# Fitting a minibinder to an EVE domain protein

The starting design is an 88-residue minibinder whose helices, long loop and strands all meet its target, an EVE domain-containing protein from Micromonosporaceae. All structures and binding effects here are computed rather than measured, and may be mistaken.

Target: MTSFILTWDGSDTGYFRTNYENDIAATAAGRRVRGRWSFGSRRSGTAAGDRVYLLRQNNRRGIIASGTLADGTIFPAPHWAGDPLKVTYYADILWDRVLPVADRLPFEELLTGAPGHNWRHIFASGQRLRPPADDQLADLWAFHTGEPGKSEGHD

Starting design: SEKEKQEELDRLFEELFRRLMSLASRVKAGDTSEETLREAMETFRRIKEEVPDIDTEGIEDDDLDVAGIVIYLDPKTGEYKAYDAEQQ

The predicted pose of the binder on its target:
């Protein structure tokens, strides 16, 4: 299983204008939501069940979503401007958690809690997250999103 | 020292990345001049070549896909072209 970082430039367009609020509610209720996201310039190296995390960039930076690749194919889709030879490359994702921006896993926590990756050097969607950073982020994310059976207040 | 070298690499990356994001924003606003596209592609190449801890395996050299824009080299004309990529 391989982990990848997908990026959002922090703009309120496209997905974040229309689907985002519904996906927050659905995934908070335990539902998985199908979507798609750009893998940047990556064309291969993905498989079904691979993990993805969505990193908001530029402002209020941090991880706002997690999911898995549905079938692992990076595929072109027809360009919306009507040129069938110009495509954008996506993968199908099953989002399992989508957070409000205010509830993101903050970028600063990535720097300290997942130091196996240089988070200051993320420039594009689709970058691979190698060991040990993949496990470090998985642990941070599980704690941040309220992993069952782990509680500071239990004594 | 190792810390000073890492700080220098971080500053270099930040400079190049801000330049790339600025160019991408201009392209998204409609500036698709060859000079703008060529500068964006050169900045993209510099990030990959001058920041040694970036994993470039599997990343296409001639196909920039950043901040919701795509820049590519048109094989028919030899000129860079760009379009806006929607994320849905």
């Amino acid at each position: 299983m391989t982990s990848f970082i997908l990026t959002w430039d922090g703009s309120d367009t496209g997905y974040f204008r229309t689907n985002y609020e519904n996906d927050i509610a659905a995934t908070a209720a335990g539902r998985r939501v199908r979507g798609r996201w750009s893998f940047g310039s990556r064309r291969s190296g993905t498989a079904a069940g691979d993990r993805v995390y969505l990193l908001r960039q530029n402002n209020r930076r941090g991880i706002i979503a997690s999911g898995t690749l549905a079938d692992g194919t990076i595929f072109p889709a027809p360009h919306w401007a009507g040129d069938p030879l110009k495509v954008t490359y996506y993968a199908d994702i099953l989002w399992d958690r989508v957070l409000p921006v205010a509830d993101r896993l903050p970028f600063e926590e990535l720097l300290t809690g997942a130091p196996g990756h240089n988070w200051r050097h993320i420039f594009a969607s689709g970058q691979r997250l190698r060991p040990p950073a993949d496990d470090q982020l998985a642990d941070l994310w599980a704690f941040h999103t309220g992993e069952p059976g782990k509680s500071e207040g239990h004594d | 020292s190792e810390k000073e070298k890492q700080e220098e690499l971080d500053r270099l990356f930040e400079e190049l990345f801000r330049r790339l994001m600025s160019l991408a924003s201009r392209v998204k606003a409609g500036d698709t001049s060859e000079e703008t596209l060529r500068e964006a592609m050169e900045t993209f190449r510099r990030i990959k070549e001058e920041v040694p801890d970036i994993d470039t395996e599997g990343i296409e050299d001639d196909d920039l896909d950043v901040a919701g824009i795509v820049i590519y080299l048109d094989p028919k004309t030899g000129e860079y072209k760009a379009y806006d990529a929607e994320q849905q």

The binder's helices gather around target H121 and F123. Its acidic loop and first strand face target S41, R43, R128 and R130, while its tail end lies near target W80 and T88. Each design changes the parent sequence, the best binder so far.

## The long loop and its neighbors

Is D55→Y predicted to bind less or more avidly than the parent sequence?

Result: Less avidly. Loop residue D55 forms a salt bridge with target R130, which neutral tyrosine cannot reproduce. The variant has no dependable pose.

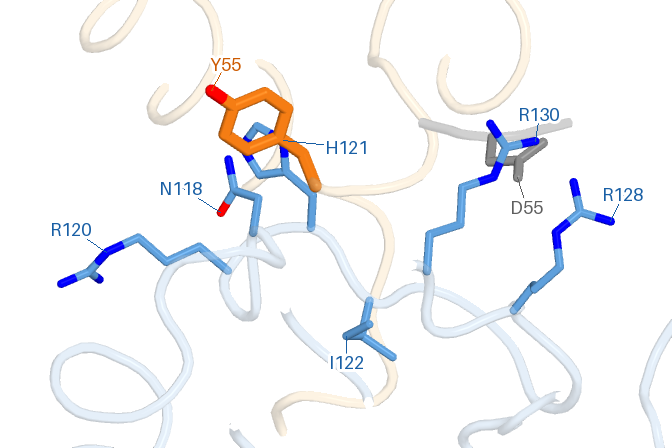
D55→Y overlaid on the earlier pose near target R128 and R130, with the old side chain gray, the new one orange and target residues blue. In every panel, a dashed line is a polar contact in that particular model; only those that persist from model to model count as bonds in the text.

Where does D53→S stand against the parent sequence in predicted binding?

Result: Ahead, and it is carried forward. In the loop, serine keeps the hydrogen bond to target H121 but gives up the one to N118. Binder D65 gains a backbone hydrogen bond to target S41, so the benefit may be indirect.

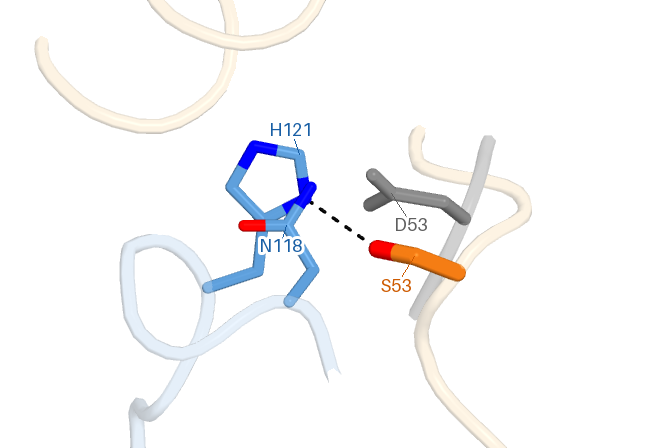
D53→S beside target N118 and H121.

Is I54→N expected to gain or lose affinity?

Result: It loses a great deal. The loop isoleucine rests against target H121 and F123. Polar asparagine probably suits those rings poorly, and no reliable pose emerges.

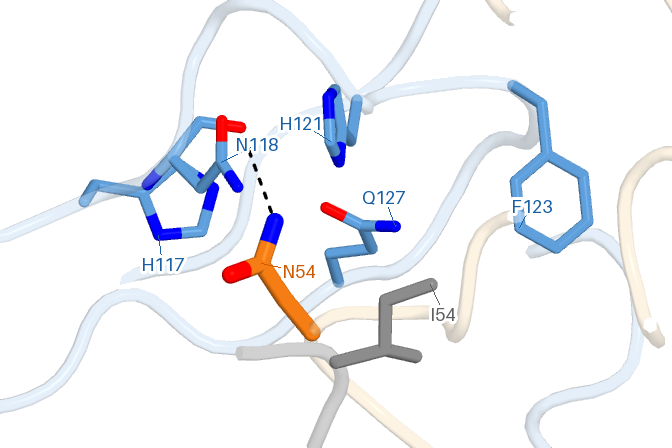
I54→N beside target H121 and F123.

In which direction do S53→D and D63→S push predicted binding?

Result: Downward. Aspartate 53 regains target N118, while serine 63, on the first strand, reduces a salt bridge with target R43 to a hydrogen bond. Binder E57 also loses its bridge to target R130. Either change could be responsible.

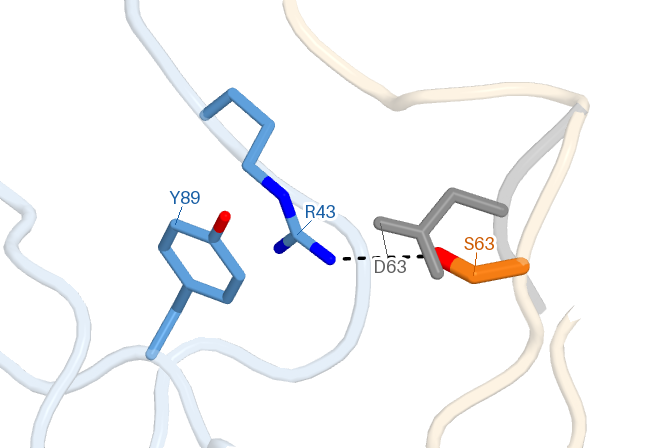
D63→S beside target R43 and Y89.

Is it true that K48→A, E57→D and I59→L would impair predicted recognition?

Result: True, severely. Helical K48 only grazes target F123, but in the loop E57 pairs with target R128 and R130, and I59 leans on S41 and R42. A shorter acid may fall short of the arginines, though the variant's uncertain pose leaves this open.

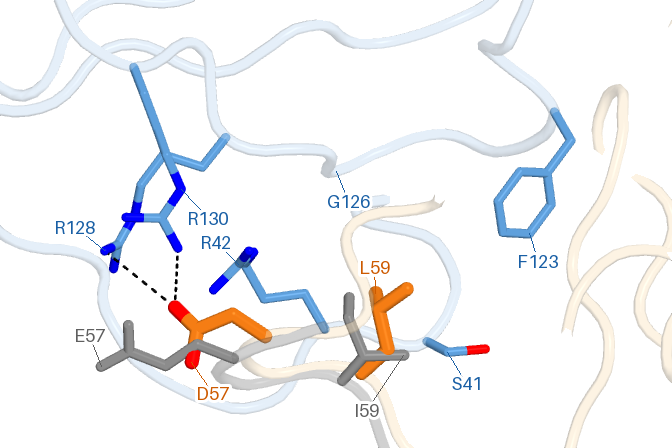
E57→D and I59→L near target S41, R42, R128 and R130.

Are D10→Q and Q87→L predicted to strengthen or weaken binding?

Result: To weaken it greatly, with no convincing pose. D10, on the first helix, hydrogen-bonds to target H121, whereas tail residue Q87 makes only glancing contact. That makes D10 the likelier cause, but it is not tested alone.

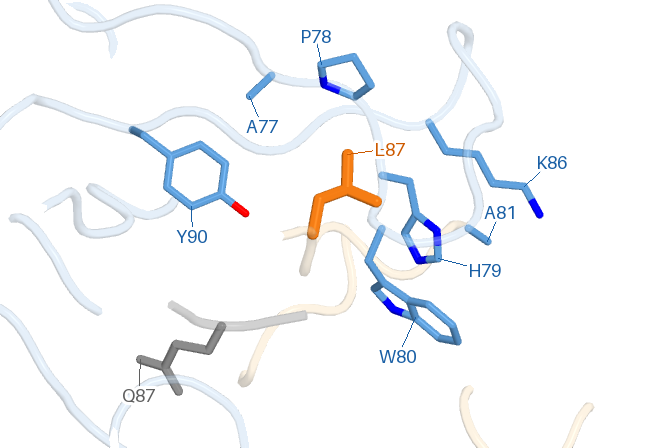
Q87→L overlaid on the earlier pose near target H79, W80 and Y90.

Should E57→Q with E60→L bind less or more avidly, by prediction?

Result: Far less avidly, without a settled pose. Glutamine removes the loop charge facing target R128 and R130, a plausible cost. E60 holds target S41 through its backbone, so leucine's part is harder to judge.

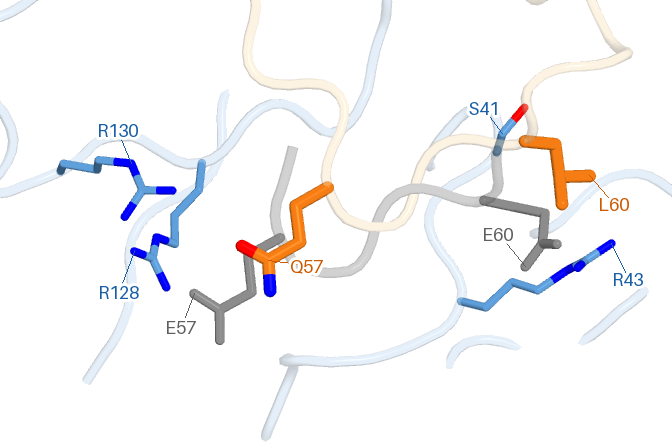
E57→Q and E60→L near target S41, R43, R128 and R130.

## Around target F123 and the S41 loop

Where does V66→H land relative to the parent sequence in modelled binding?

Result: Far behind. This first-strand valine sits against target F123. Histidine may be too bulky there, although the pose is too uncertain to show it.

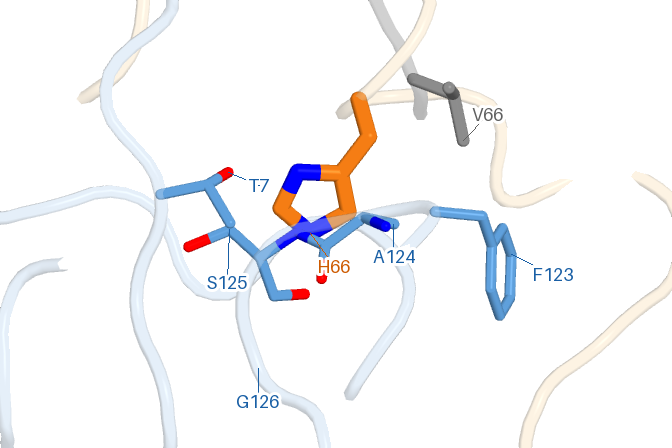
V66→H overlaid on the earlier pose near target F123 and A124.

Do F44→R and E60→I gain or lose predicted affinity?

Result: They lose heavily, and the pose becomes unreliable. Arginine puts a charge where the second helix's F44 meets target F123. Branched isoleucine might also disturb the loop's backbone bond to target S41.

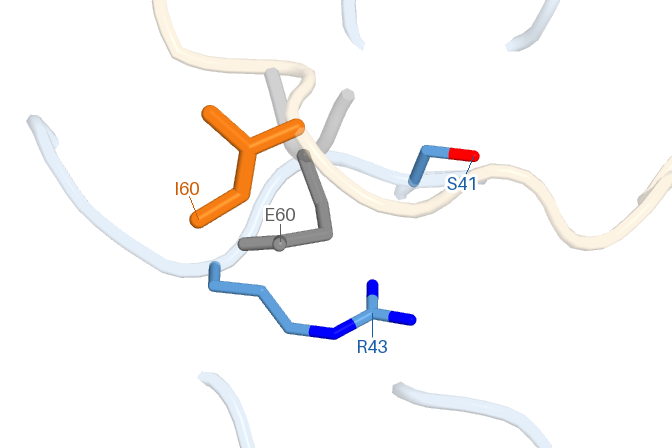
E60→I beside target S41 and R43.

Which way do F17→K, I59→Y and D63→E move computed binding?

Result: Upward, and all are kept. Helical K17 trades packing on target F123 for a hydrogen bond to the I122 backbone. Y59 still covers target S41 and R42, and adds hydrogen bonds to the backbone of S125, G126 and Q127. E63 preserves the bridge to target R43. Tyrosine's reach is an appealing explanation, but the credit belongs to the set.

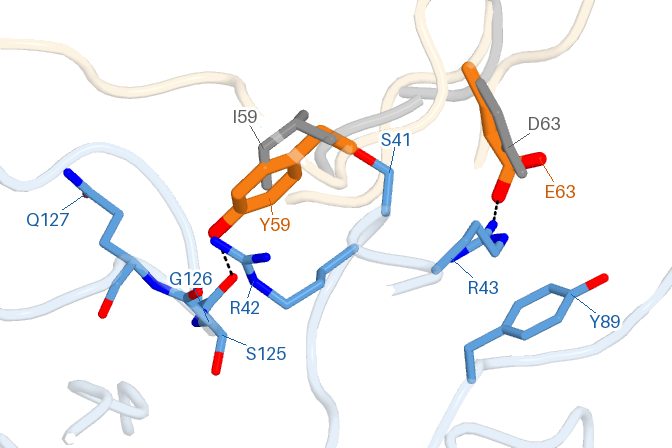
I59→Y and D63→E among target S41, R42, R43 and S125–Q127.

True or false: S53→G with E57→D would impair modelled recognition?

Result: True, and badly. Glycine has no hydroxyl for target H121. The shorter D57 retains its backbone bond to target R42 but loses the bridges to R128 and R130. Both loop losses probably matter.

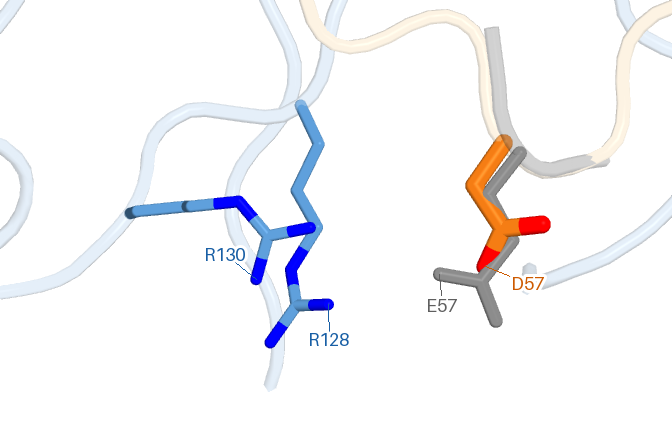
E57→D beside target R128 and R130.

Is E63→H predicted to strengthen or weaken binding?

Result: To weaken it. Histidine hydrogen-bonds to target R43 and lies against Y89, but the R43 salt bridge goes, as does binder E57's bridge to target R130. Charge pairing appears to be worth more than the added packing.

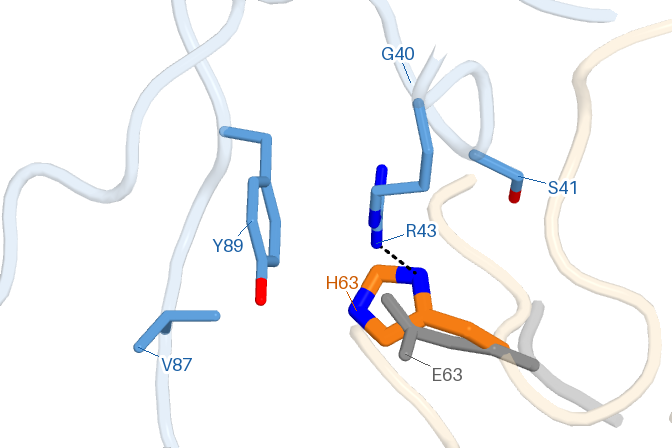
E63→H beside target S41, R43 and Y89.

Is S53→I with I54→W expected to bind less or more avidly?

Result: Much less avidly, with no trustworthy pose. Isoleucine cannot make serine's hydrogen bond to target H121, and tryptophan may crowd H121 and F123 despite being hydrophobic.

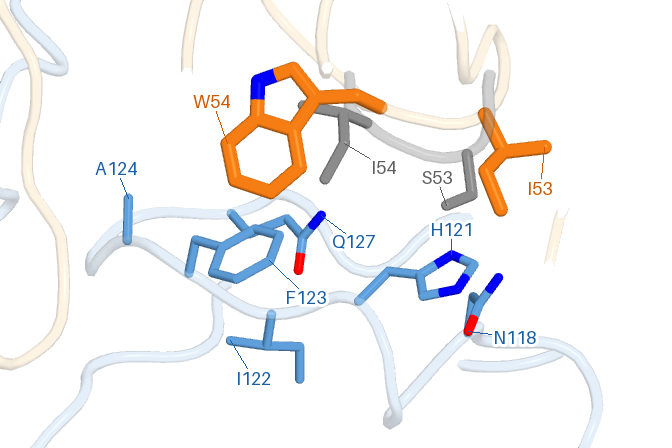
S53→I and I54→W near target N118, H121 and F123.

## Strands, loop and tail

Where do D65→Q and A85→G leave predicted binding?

Result: About level with the parent sequence, which stays. On the first strand, Q65 keeps touching target G40 and adds hydrogen bonds to S38, S41 and Y89. In the tail, G85's backbone bonds to target T88. These extra contacts bring no evident gain.

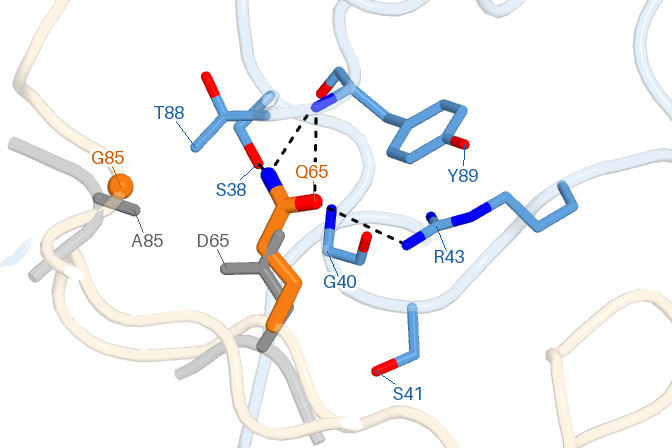
D65→Q and A85→G near target S38, G40, T88 and Y89.

Do S53→G and G58→F gain or lose computed affinity?

Result: They lose a lot. Position 53 again lets go of target H121. F58 reaches target R42, G126 and Q127, but G58's backbone bonds to R43 and S44 vanish, along with those of binder E57 and E60. The loop may need glycine's flexibility.

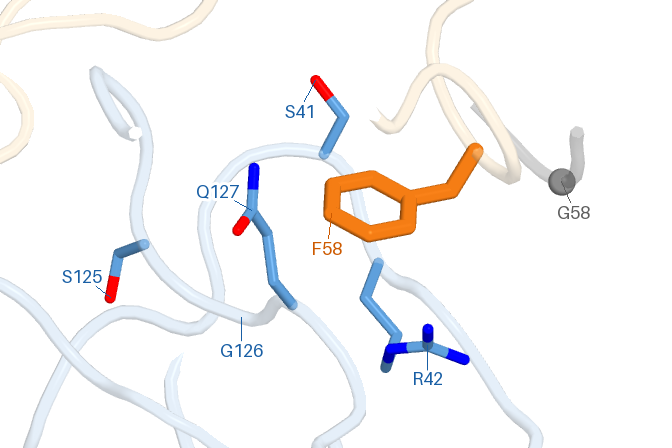
G58→F near target R42, G126 and Q127, with the old binder overlaid on the new pose.

In which direction do I47→L and V66→T push modelled binding?

Result: Upward, giving a new parent sequence. L47, on the second helix, eases away from target F123. T66 gives up valine's contact with target A124, which binder Y59 now touches. The contacts don't clearly explain the gain, though threonine, unlike histidine, preserves valine's size.

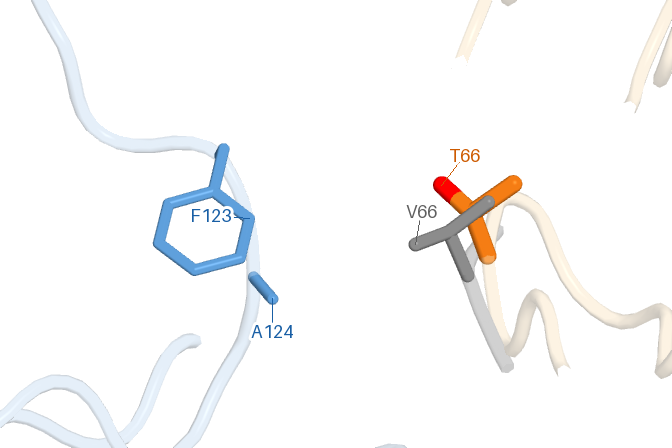
V66→T beside target F123 and A124.

Would D65→A, V70→I and E86→R impair predicted recognition?

Result: No, it stays about steady, and the changes are not kept. A65 still meets target G40, second-strand I70 reaches T88, and tail residue R86 rests on W80. Position 65 again seems tolerant.

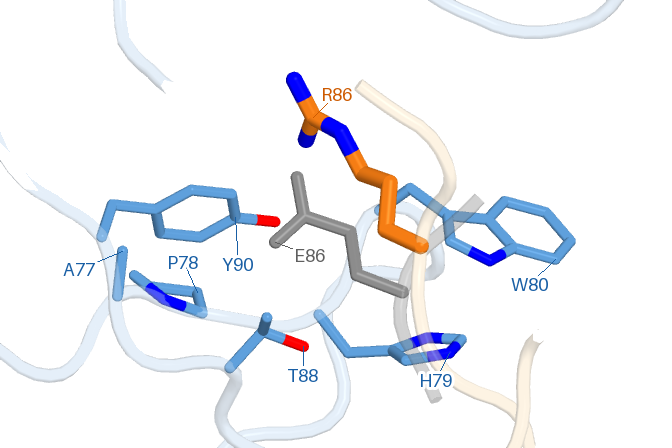
E86→R near target H79 and W80.

Are A85→V and E86→H predicted to strengthen or weaken binding?

Result: To strengthen it, and both are adopted. V85, like alanine, only brushes target H79 and T88. H86 turns a faint contact into packing and a hydrogen bond with target W80, and binder Q88 pairs its backbone with target S38. Better tail anchoring is a plausible reason, though neither change is isolated.

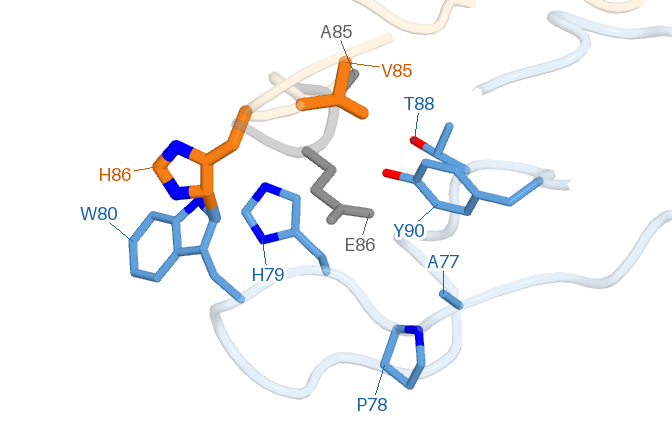
A85→V and E86→H near target H79, W80 and T88.

## What this target wants

That last design is the best overall, with a confidently modelled interface and predicted binding far better than the start's.

Its sequence: SEKEKQEELDRLFEELKRRLMSLASRVKAGDTSEETLREAMETFRRLKEEVPSIDTEGYEDDELDTAGIVIYLDPKTGEYKAYDVHQQ

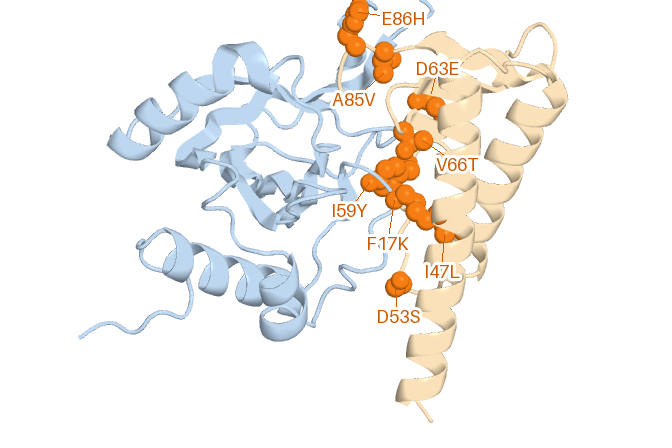
The whole final complex, with the target pale blue, the binder pale orange and side chains that differ from the start as orange spheres.

Around target H121 and F123, the predictions favor hydrophobic binder residues F13, F44, V51 and I54, with D10 and the small S53 supplying hydrogen bonds. Facing target R43, R128 and R130, they favor acids at binder D55, E57 and E63. Between these, binder G58 and E60 pair backbones with target S41, R43 and S44, while Y59 reaches across to S125–Q127. In the tail, H86 fits target W80, though its support, like that for K17 and Y59, comes from combined changes.

The predictions argue against polar asparagine at binder position 54, bulky histidine at 66 and losing the charge at 55 or 63. With less certainty, they also discourage shortening or neutralizing E57, replacing G58 and removing the hydroxyl of S53.